Client: The target is an adenylate kinase family protein from Wolbachia: MLGSQSINNYILIGCPGSGKGTLADEMSKYGYLKINTGDCLRSEVNNNTSLGIKIQKDLNEGIFISDQDVWESILPSLNNAIKSKQKFTLDAFPQNLGKLELLKTFLKDNKLVNTVQFFIFRVDKSLALQRIQGRLTCQNCTKVYNEISKKPKKALKCDHCCGTLIKRPEDNLNKSTERIENFYNITAPIVGVIKRQFASIDINSNINENAIEKLSSNESICQIK

The starting design is a 63-residue minibinder: QKLSFFEKEARKEIEKLLKNGEYPEKSFFKPLQFRFSGETYRFLVRYDPKTGKIRFFFLSASR

Predicted complex (target, then binder):
Amino acid sequence: MLGSQSINNYILIGCPGSGKGTLADEMSKYGYLKINTGDCLRSEVNNNTSLGIKIQKDLNEGIFISDQDVWESILPSLNNAIKSKQKFTLDAFPQNLGKLELLKTFLKDNKLVNTVQFFIFRVDKSLALQRIQGRLTCQNCTKVYNEISKKPKKALKCDHCCGTLIKRPEDNLNKSTERIENFYNITAPIVGVIKRQFASIDINSNINENAIEKLSSNESICQIK
Amino acid sequence: QKLSFFEKEARKEIEKLLKNGEYPEKSFFKPLQFRFSGETYRFLVRYDPKTGKIRFFFLSASR
Repeated sequence: MLGSQSINNYILIGCPGSGKGTLADEMSKYGYLKINTGDCLRSEVNNNTSLGIKIQKDLNEGIFISDQDVWESILPSLNNAIKSKQKFTLDAFPQNLGKLELLKTFLKDNKLVNTVQFFIFRVDKSLALQRIQGRLTCQNCTKVYNEISKKPKKALKCDHCCGTLIKRPEDNLNKSTERIENFYNITAPIVGVIKRQFASIDINSNINENAIEKLSSNESICQIK
Repeated sequence: QKLSFFEKEARKEIEKLLKNGEYPEKSFFKPLQFRFSGETYRFLVRYDPKTGKIRFFFLSASR
């Protein structure tokens, strides 16, 4: 038993276009390990790991990546966070009940259940789709921008690393619609289970794309020693 | 007016966390909520222990 543990790890549930990536990016500036399922899968493939080779072969044959293979792609990052006692954000996992069970078992085994907060991003399908159509991603550092709601300071240049901003190949209308529908049909139904078992907060992303908006540009400075 | 209230209340909550043996050497985020004018406001609050600065990230408001 870990005693009086507090929430310090965040799991982000939301469809594409819901703003969850923006939150993960913001927290990563302050020492949170950003664990994103897509990034982990790409890393396995790009590094030609035995898992990456299997994943690439399955994708070439039109076979979906199994829950276990997705889990194994993110597990090293999760284990590293525990070993280094680093707080983390987890994005794009879990997407279904099978993945949720894998995560739940891991958290129980590591006595982390009470340290985890789920953020449930709520957004209308049409608004999410509109936001995806405006989305720009840095080729170099993967930071996310939007042509309307979160413009870069210079056209097509990343504010962080000056890399070129591009449209993701998967952000076309048909693929975006499919991904949003998959979230609705597969992931959204597991939210009830999540809320019964974990600390969770709903975030209304319809108000603004970035869900996270500073109420004040002025920082409060208090001389506490 | 709202911000001054939220800032005071957030600082009280952060002081409780620090007093209870939470020793963050780096900035940390905590979800906090407050009642104001009949509504519950929910924020993700970032605290920087080196400067004492607080930043608010609005999450939701509800009756």

What is the site like?

Consultant: It includes the target's helical Leu23, Glu26, Met27 and Tyr30, strand residues Tyr10, Phe119 and Ile201 to Asn204, and stretches near both termini. All structures and outcomes here are computed, and none has been measured.

Client: The starting binder has no reliable pose, so strand 3's Leu59 has no assignable contacts. True or false: Leu59→Val would favor binding.

Consultant: False; it is predicted to disfavor binding. This design also lacks a reliable pose, so contacts cannot explain why. The start remains the incumbent, the best design so far, on which each new one is built.

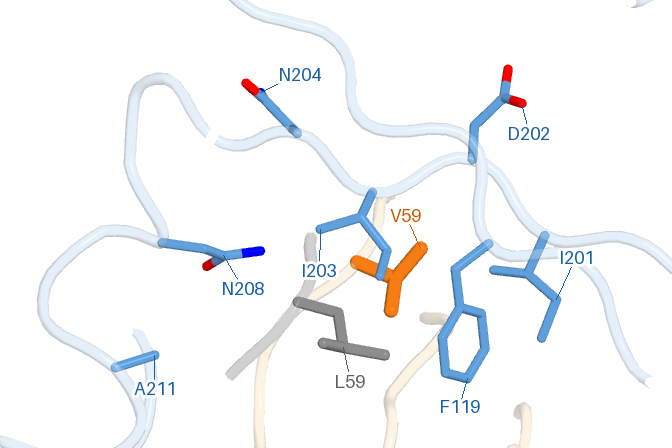
Leu59→Val, with the old side chain gray, the new one orange and target residues, including Phe119 and Ile203, blue. Only one of the repeated predictions is pictured each time, with dashes for its possible hydrogen bonds; the discussion ignores those that don't recur across predictions.

Client: Is pairing Ser27→Val in a loop with Lys53→His in strand 3 favorable? Neither has known contacts yet.

Consultant: Yes, it is predicted to be favorable, and both mutations carry forward. A pose emerges with Val27 against target Tyr30, while His53 finds no steady partner. The nonpolar contact may help, but neither mutation is tested alone.

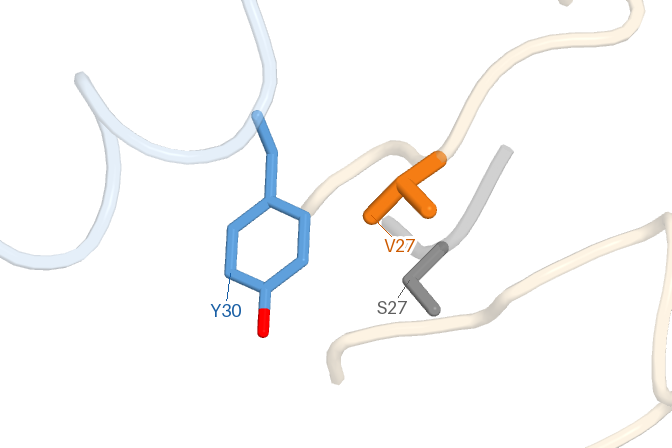
Ser27→Val beside target Tyr30.

Client: Ser60, in strand 3, only grazes target Asp202. Does Ser60→Asn make the binder less effective?

Consultant: No, it is predicted to be far more effective, and this becomes the incumbent. Asn60 hydrogen-bonds to the backbone of target Asp202, probably because its amide reaches farther than serine's hydroxyl. The pose shifts, at the cost of contacts with target Ser220 and Ile221.

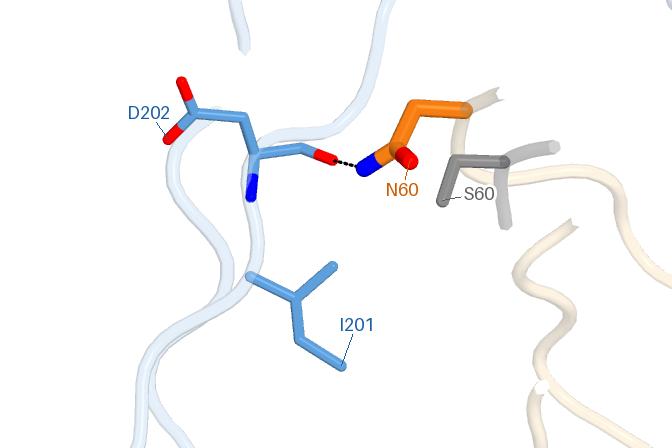
Ser60→Asn beside target Ile201 and Asp202.

Client: Phe29, in strand 1, rests against target Glu26, Met27, Tyr30 and Tyr32, and its backbone hydrogen-bonds to Tyr10 and Tyr32. Is the Phe29→Glu design predicted to bind more strongly?

Consultant: No, it is predicted to bind far more weakly, with no dependable pose. A carboxylate probably suits neither this largely nonpolar patch nor the nearby negative charge of target Glu26.

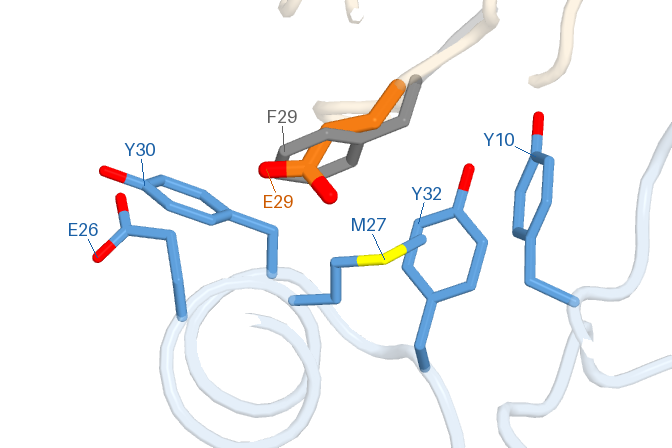
Phe29→Glu among target Tyr10, Glu26, Met27, Tyr30 and Tyr32.

Client: Which way does affinity move with Phe29→Tyr in that same patch, plus Gly52→Ala at a strand 3 position without steady target contact?

Consultant: Sharply downward, by prediction, and no clear pose remains. The patch may lack room for a hydroxyl, or the binder's fold may need glycine's flexibility; the pair cannot tell us which.

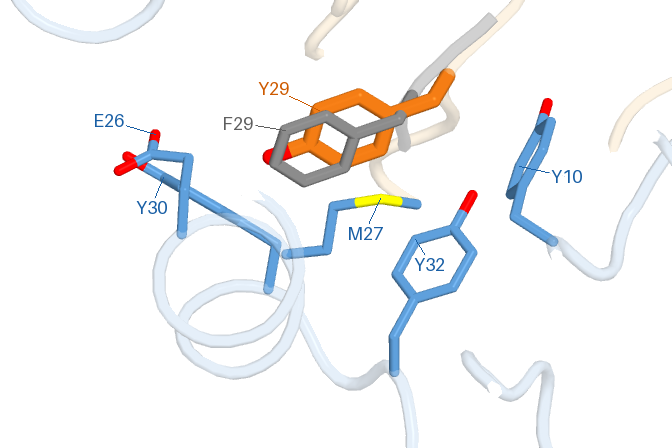
Phe29→Tyr among target Tyr10, Met27, Tyr30 and Tyr32.

Client: Phe57, in strand 3, has no steady target contact. Should Phe57→Tyr be avoided?

Consultant: No, it boosts predicted binding and joins the incumbent. Tyr57 hydrogen-bonds to target Glu26 and lies against it, Cys222 and Ile224, so the hydroxyl plausibly anchors the ring. As the pose shifts, binder Lys2 meets target Leu215 and binder Leu3 meets target Ser220 and Ile221, while binder Phe29 leaves Glu26.

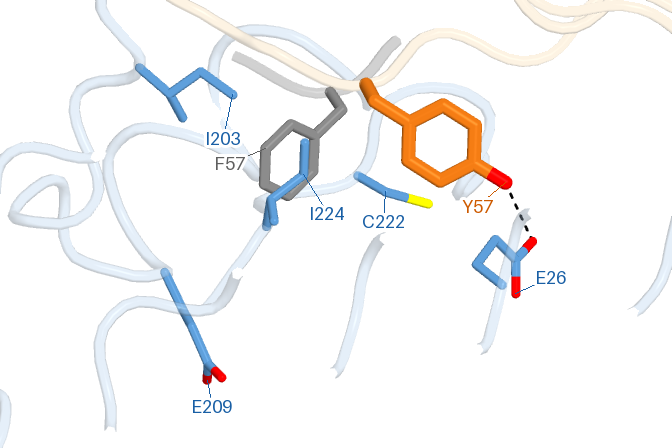
Phe57→Tyr with target Glu26, Cys222 and Ile224.

Client: Loop residue Glu22 has no steady partner, while Leu44, in strand 2, nestles against target Tyr10, Leu23 and Phe119. True or false: Glu22→Gln with Leu44→Ser would favor binding.

Consultant: False; the pair is expected to disfavor it strongly, and the pose becomes uncertain. Small, polar serine probably leaves that hydrophobic surface unfilled, though Gln22 may contribute.

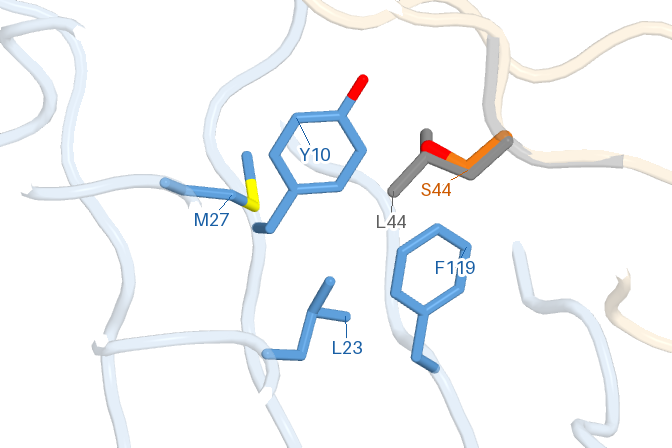
Leu44→Ser with target Tyr10, Leu23 and Phe119.

Client: Is Tyr57→Ser favorable, at the position touching target Glu26, Cys222 and Ile224?

Consultant: No, it is predicted to be very unfavorable, with no settled pose. Serine keeps a hydroxyl, but presumably cannot reach Glu26 or replace the ring's packing.

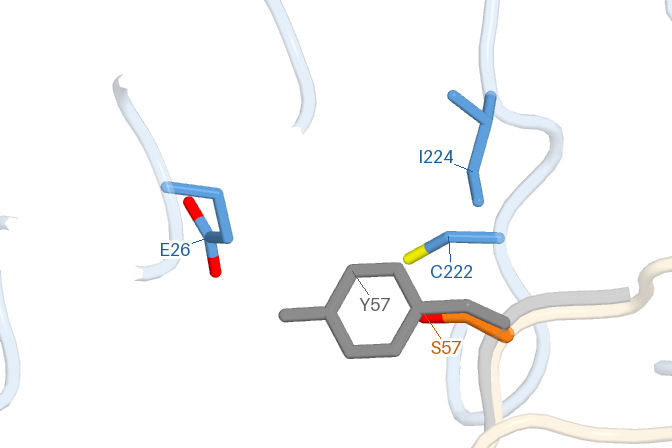
Tyr57→Ser with target Glu26, Cys222 and Ile224.

Client: Phe58, in strand 3, contacts target Ile207, Ile212 and Leu215 and pairs backbones with Cys222. Does Phe58→Leu make the binder less effective?

Consultant: Yes, far less effective in the model. Leu58 keeps only Leu215. The shifted pose gains contacts with target Met27 and Asn204, but binder Phe56 loses its backbone bonds to target Ser220 and Cys222. The larger ring likely spans the hydrophobic cluster and steadies the strand pairing.

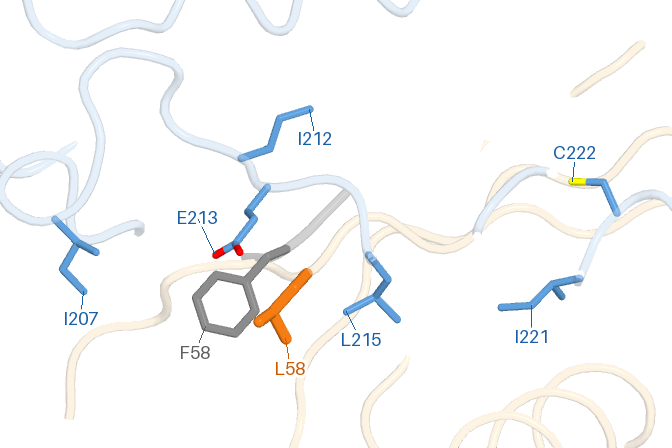
Phe58→Leu with target Ile207, Ile212, Leu215 and Cys222.

Client: Lys30, in strand 1, hydrogen-bonds to target Asn8 and the Ser6 backbone, and binder Asn60 to the target's Asp202 backbone. Is Lys30→Tyr with Asn60→Tyr predicted to bind more strongly?

Consultant: No, modelled binding is far weaker, without a trustworthy pose. Bulky rings may fit poorly at these polar contacts, though either mutation could be responsible.

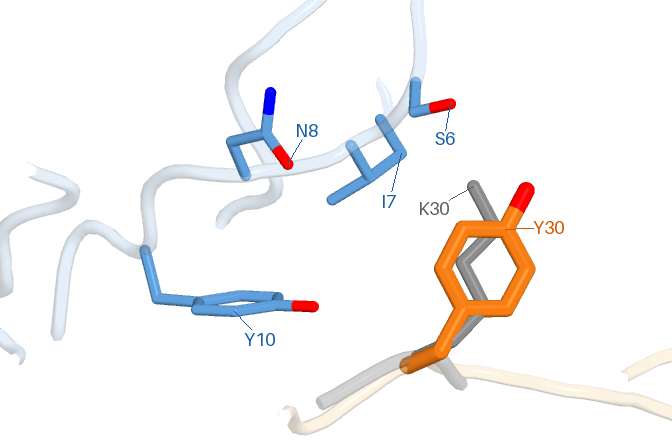
Lys30→Tyr with target Ser6, Ile7, Asn8 and Tyr10.

Client: Leu59 touches target Phe119, Ile201 and Ile203 and pairs backbones with Asn204. Which way does affinity shift with Leu59→Arg plus Phe58→Leu at the neighboring hydrophobic cluster?

Consultant: Downward; computed affinity drops steeply and the pose is unresolved. Burying arginine's charge is probably costly, but Phe58→Leu already fares badly alone, so arginine's share is unknown.

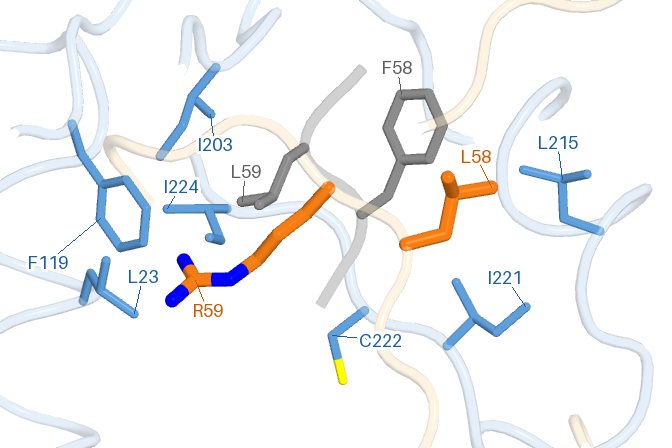
Phe58→Leu and Leu59→Arg with target Phe119, Ile203, Leu215 and Cys222.

Client: Leu3, in helix 1, lies against target Asn218, Ser220 and Ile221. Should we avoid combining Leu3→Lys with Asn60→Lys, which replaces the partner of target Asp202?

Consultant: Yes, predicted binding drops greatly, leaving no convincing pose. Long, charged side chains could disturb the helix's packing, the hydrogen bond, or both.

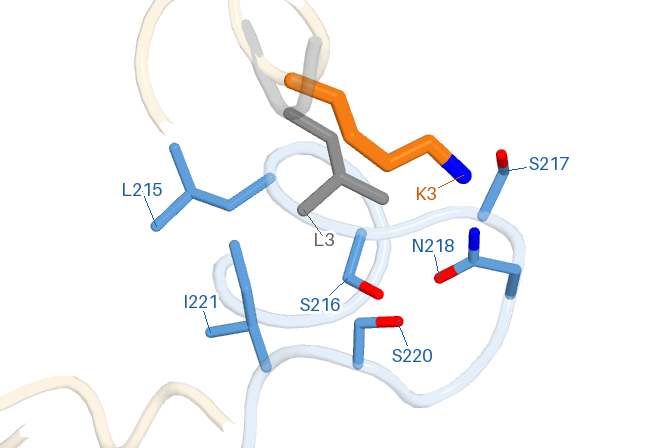
Leu3→Lys with target Asn218, Ser220 and Ile221.

Client: Loop residue Glu25 makes no lasting target contact. True or false: Glu25→Asp would favor binding.

Consultant: False; it is predicted to disfavor binding. Asp25 has no steady partner either, yet the pose shifts, and binder Lys2, Leu3 and Phe29 lose packing against target Leu215, Ser220 and Tyr10, respectively. Direct contacts do not explain this; the loop's shape may matter.

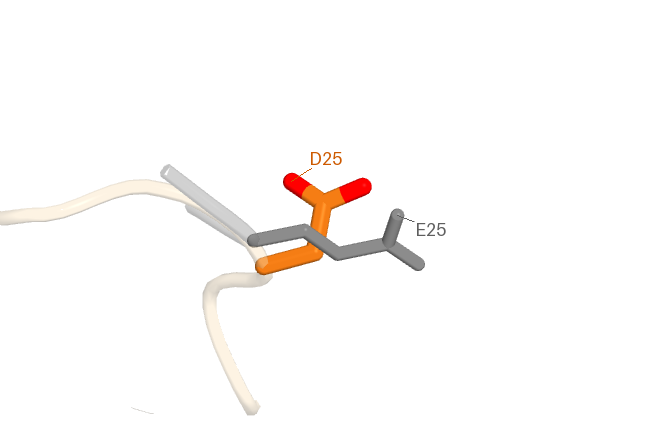
Glu25→Asp, with no target residue near enough to draw.

Client: Back at the positions facing target Ile221 and Asp202, is Leu3→Pro with Asn60→Asp favorable?

Consultant: No, the prediction is strongly unfavorable. Pro3 has no steady contact, Asp60 merely brushes target Asp202 and Asn204, and the pose moves. Proline may distort the helix, and aspartate lacks asparagine's side-chain hydrogen-bond donor, but their effects are not separated.

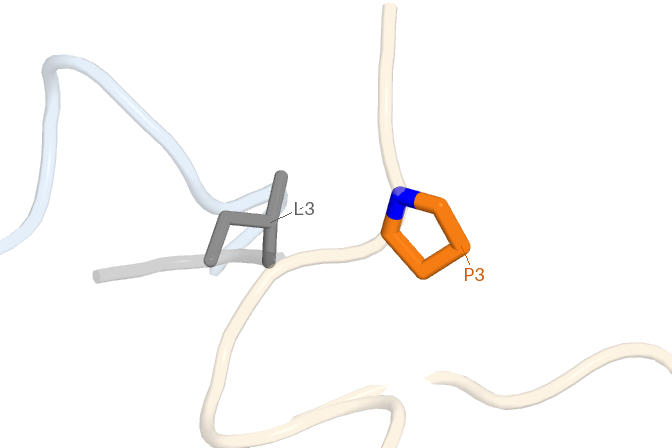
Leu3→Pro, shown in close-up.

Client: Does Leu59→Ala, facing target Phe119, Ile201 and Ile203, make the binder less effective?

Consultant: Yes, it is expected to be far less effective, and no reliable pose survives. Together with the earlier valine result, this suggests the patch needs leucine's reach as well as its nonpolar character.

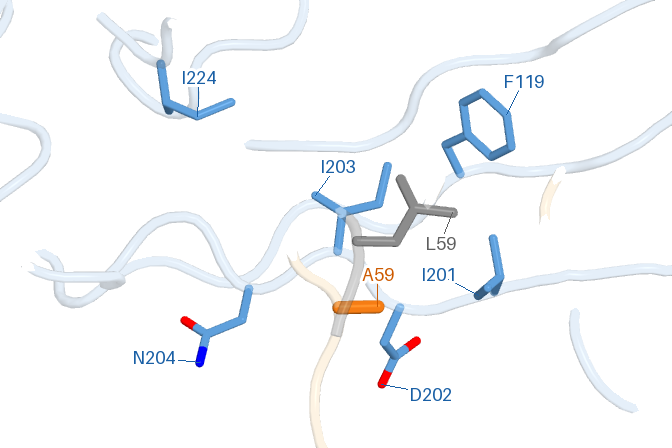
Leu59→Ala with target Phe119, Ile201 and Ile203.

Client: Arg46, in strand 2, forms a salt bridge with target Glu26, and both hydrogen-bonds to and leans on Tyr30. Is the Arg46→Leu design predicted to bind more strongly?

Consultant: No, predicted binding is far weaker. The binder adopts a different pose, with Leu46 just skimming target Glu26 and Met27. Arginine's charge and hydrogen bonding probably help orient the binder, and leucine offers neither.

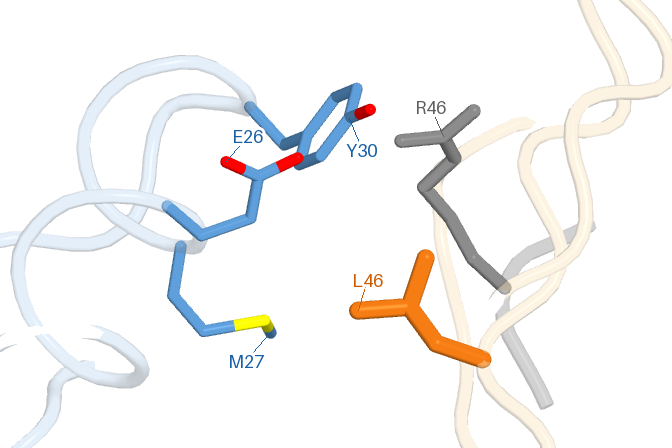
Arg46→Leu with target Glu26, Met27 and Tyr30.

Client: In strand 1, Pro31 sits against target Tyr10, Gln117 and Ile201, and binder Lys30 bonds to target Ser6 and Asn8. Which way do Lys30→His and Pro31→Gln move affinity?

Consultant: Far downward, by prediction. Gln31 hydrogen-bonds to target Gln117, but His30 only grazes target Leu2. The pose shifts, and binder Phe29 loses its backbone bond to target Tyr10. The new bond apparently cannot offset the lost contacts, though neither mutation can be blamed alone.

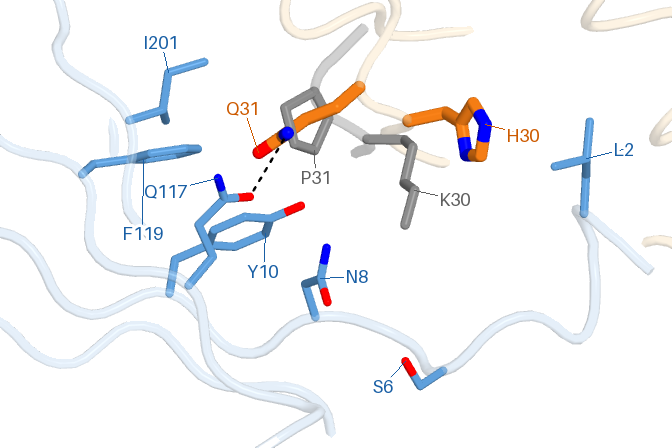
Lys30→His and Pro31→Gln with target Ser6, Asn8, Tyr10 and Gln117.

Client: Which design is best overall?

Consultant: The incumbent carrying Ser27→Val, Lys53→His, Phe57→Tyr and Ser60→Asn. It is predicted to bind far better than the start, with a confidently modelled interface: QKLSFFEKEARKEIEKLLKNGEYPEKVFFKPLQFRFSGETYRFLVRYDPKTGHIRFYFLNASR

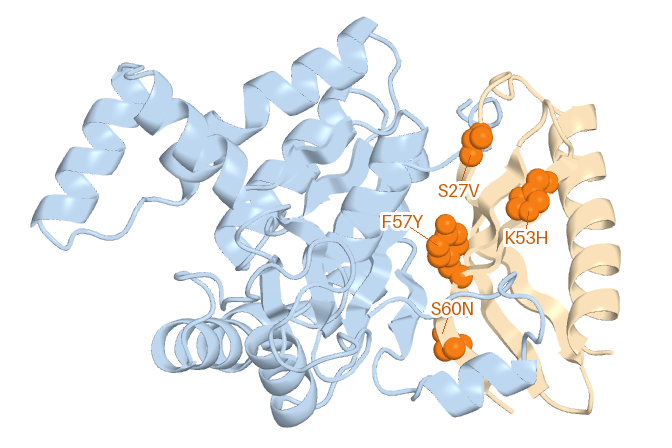
The final complex, with the target pale blue, the binder pale orange and side chains that differ from the start as orange spheres.

Client: What does this target want from a binder?

Consultant: The predictions favor a strand that pairs with the target's backbone: binder Phe56 and Phe58 along target Ser220 and Cys222, and binder Leu59 with target Asn204. They also favor substantial nonpolar side chains, with binder Phe58 on the target's Ile207, Ile212 and Leu215 cluster, Leu59 by target Phe119, and Phe29 among the target's tyrosines. Binder Leu3, Lys30, Pro31 and Leu44 look worth keeping too, though that evidence comes from paired mutations.

The favored polar groups reach specific partners: binder Arg46 and Tyr57 to target Glu26, and binder Asn60 to the target's Asp202 backbone. The predictions argue against shrinking the hydrophobic anchors, putting a negative charge at binder position 29, removing Arg46's charge, or assuming that a loop residue without target contacts is free to change.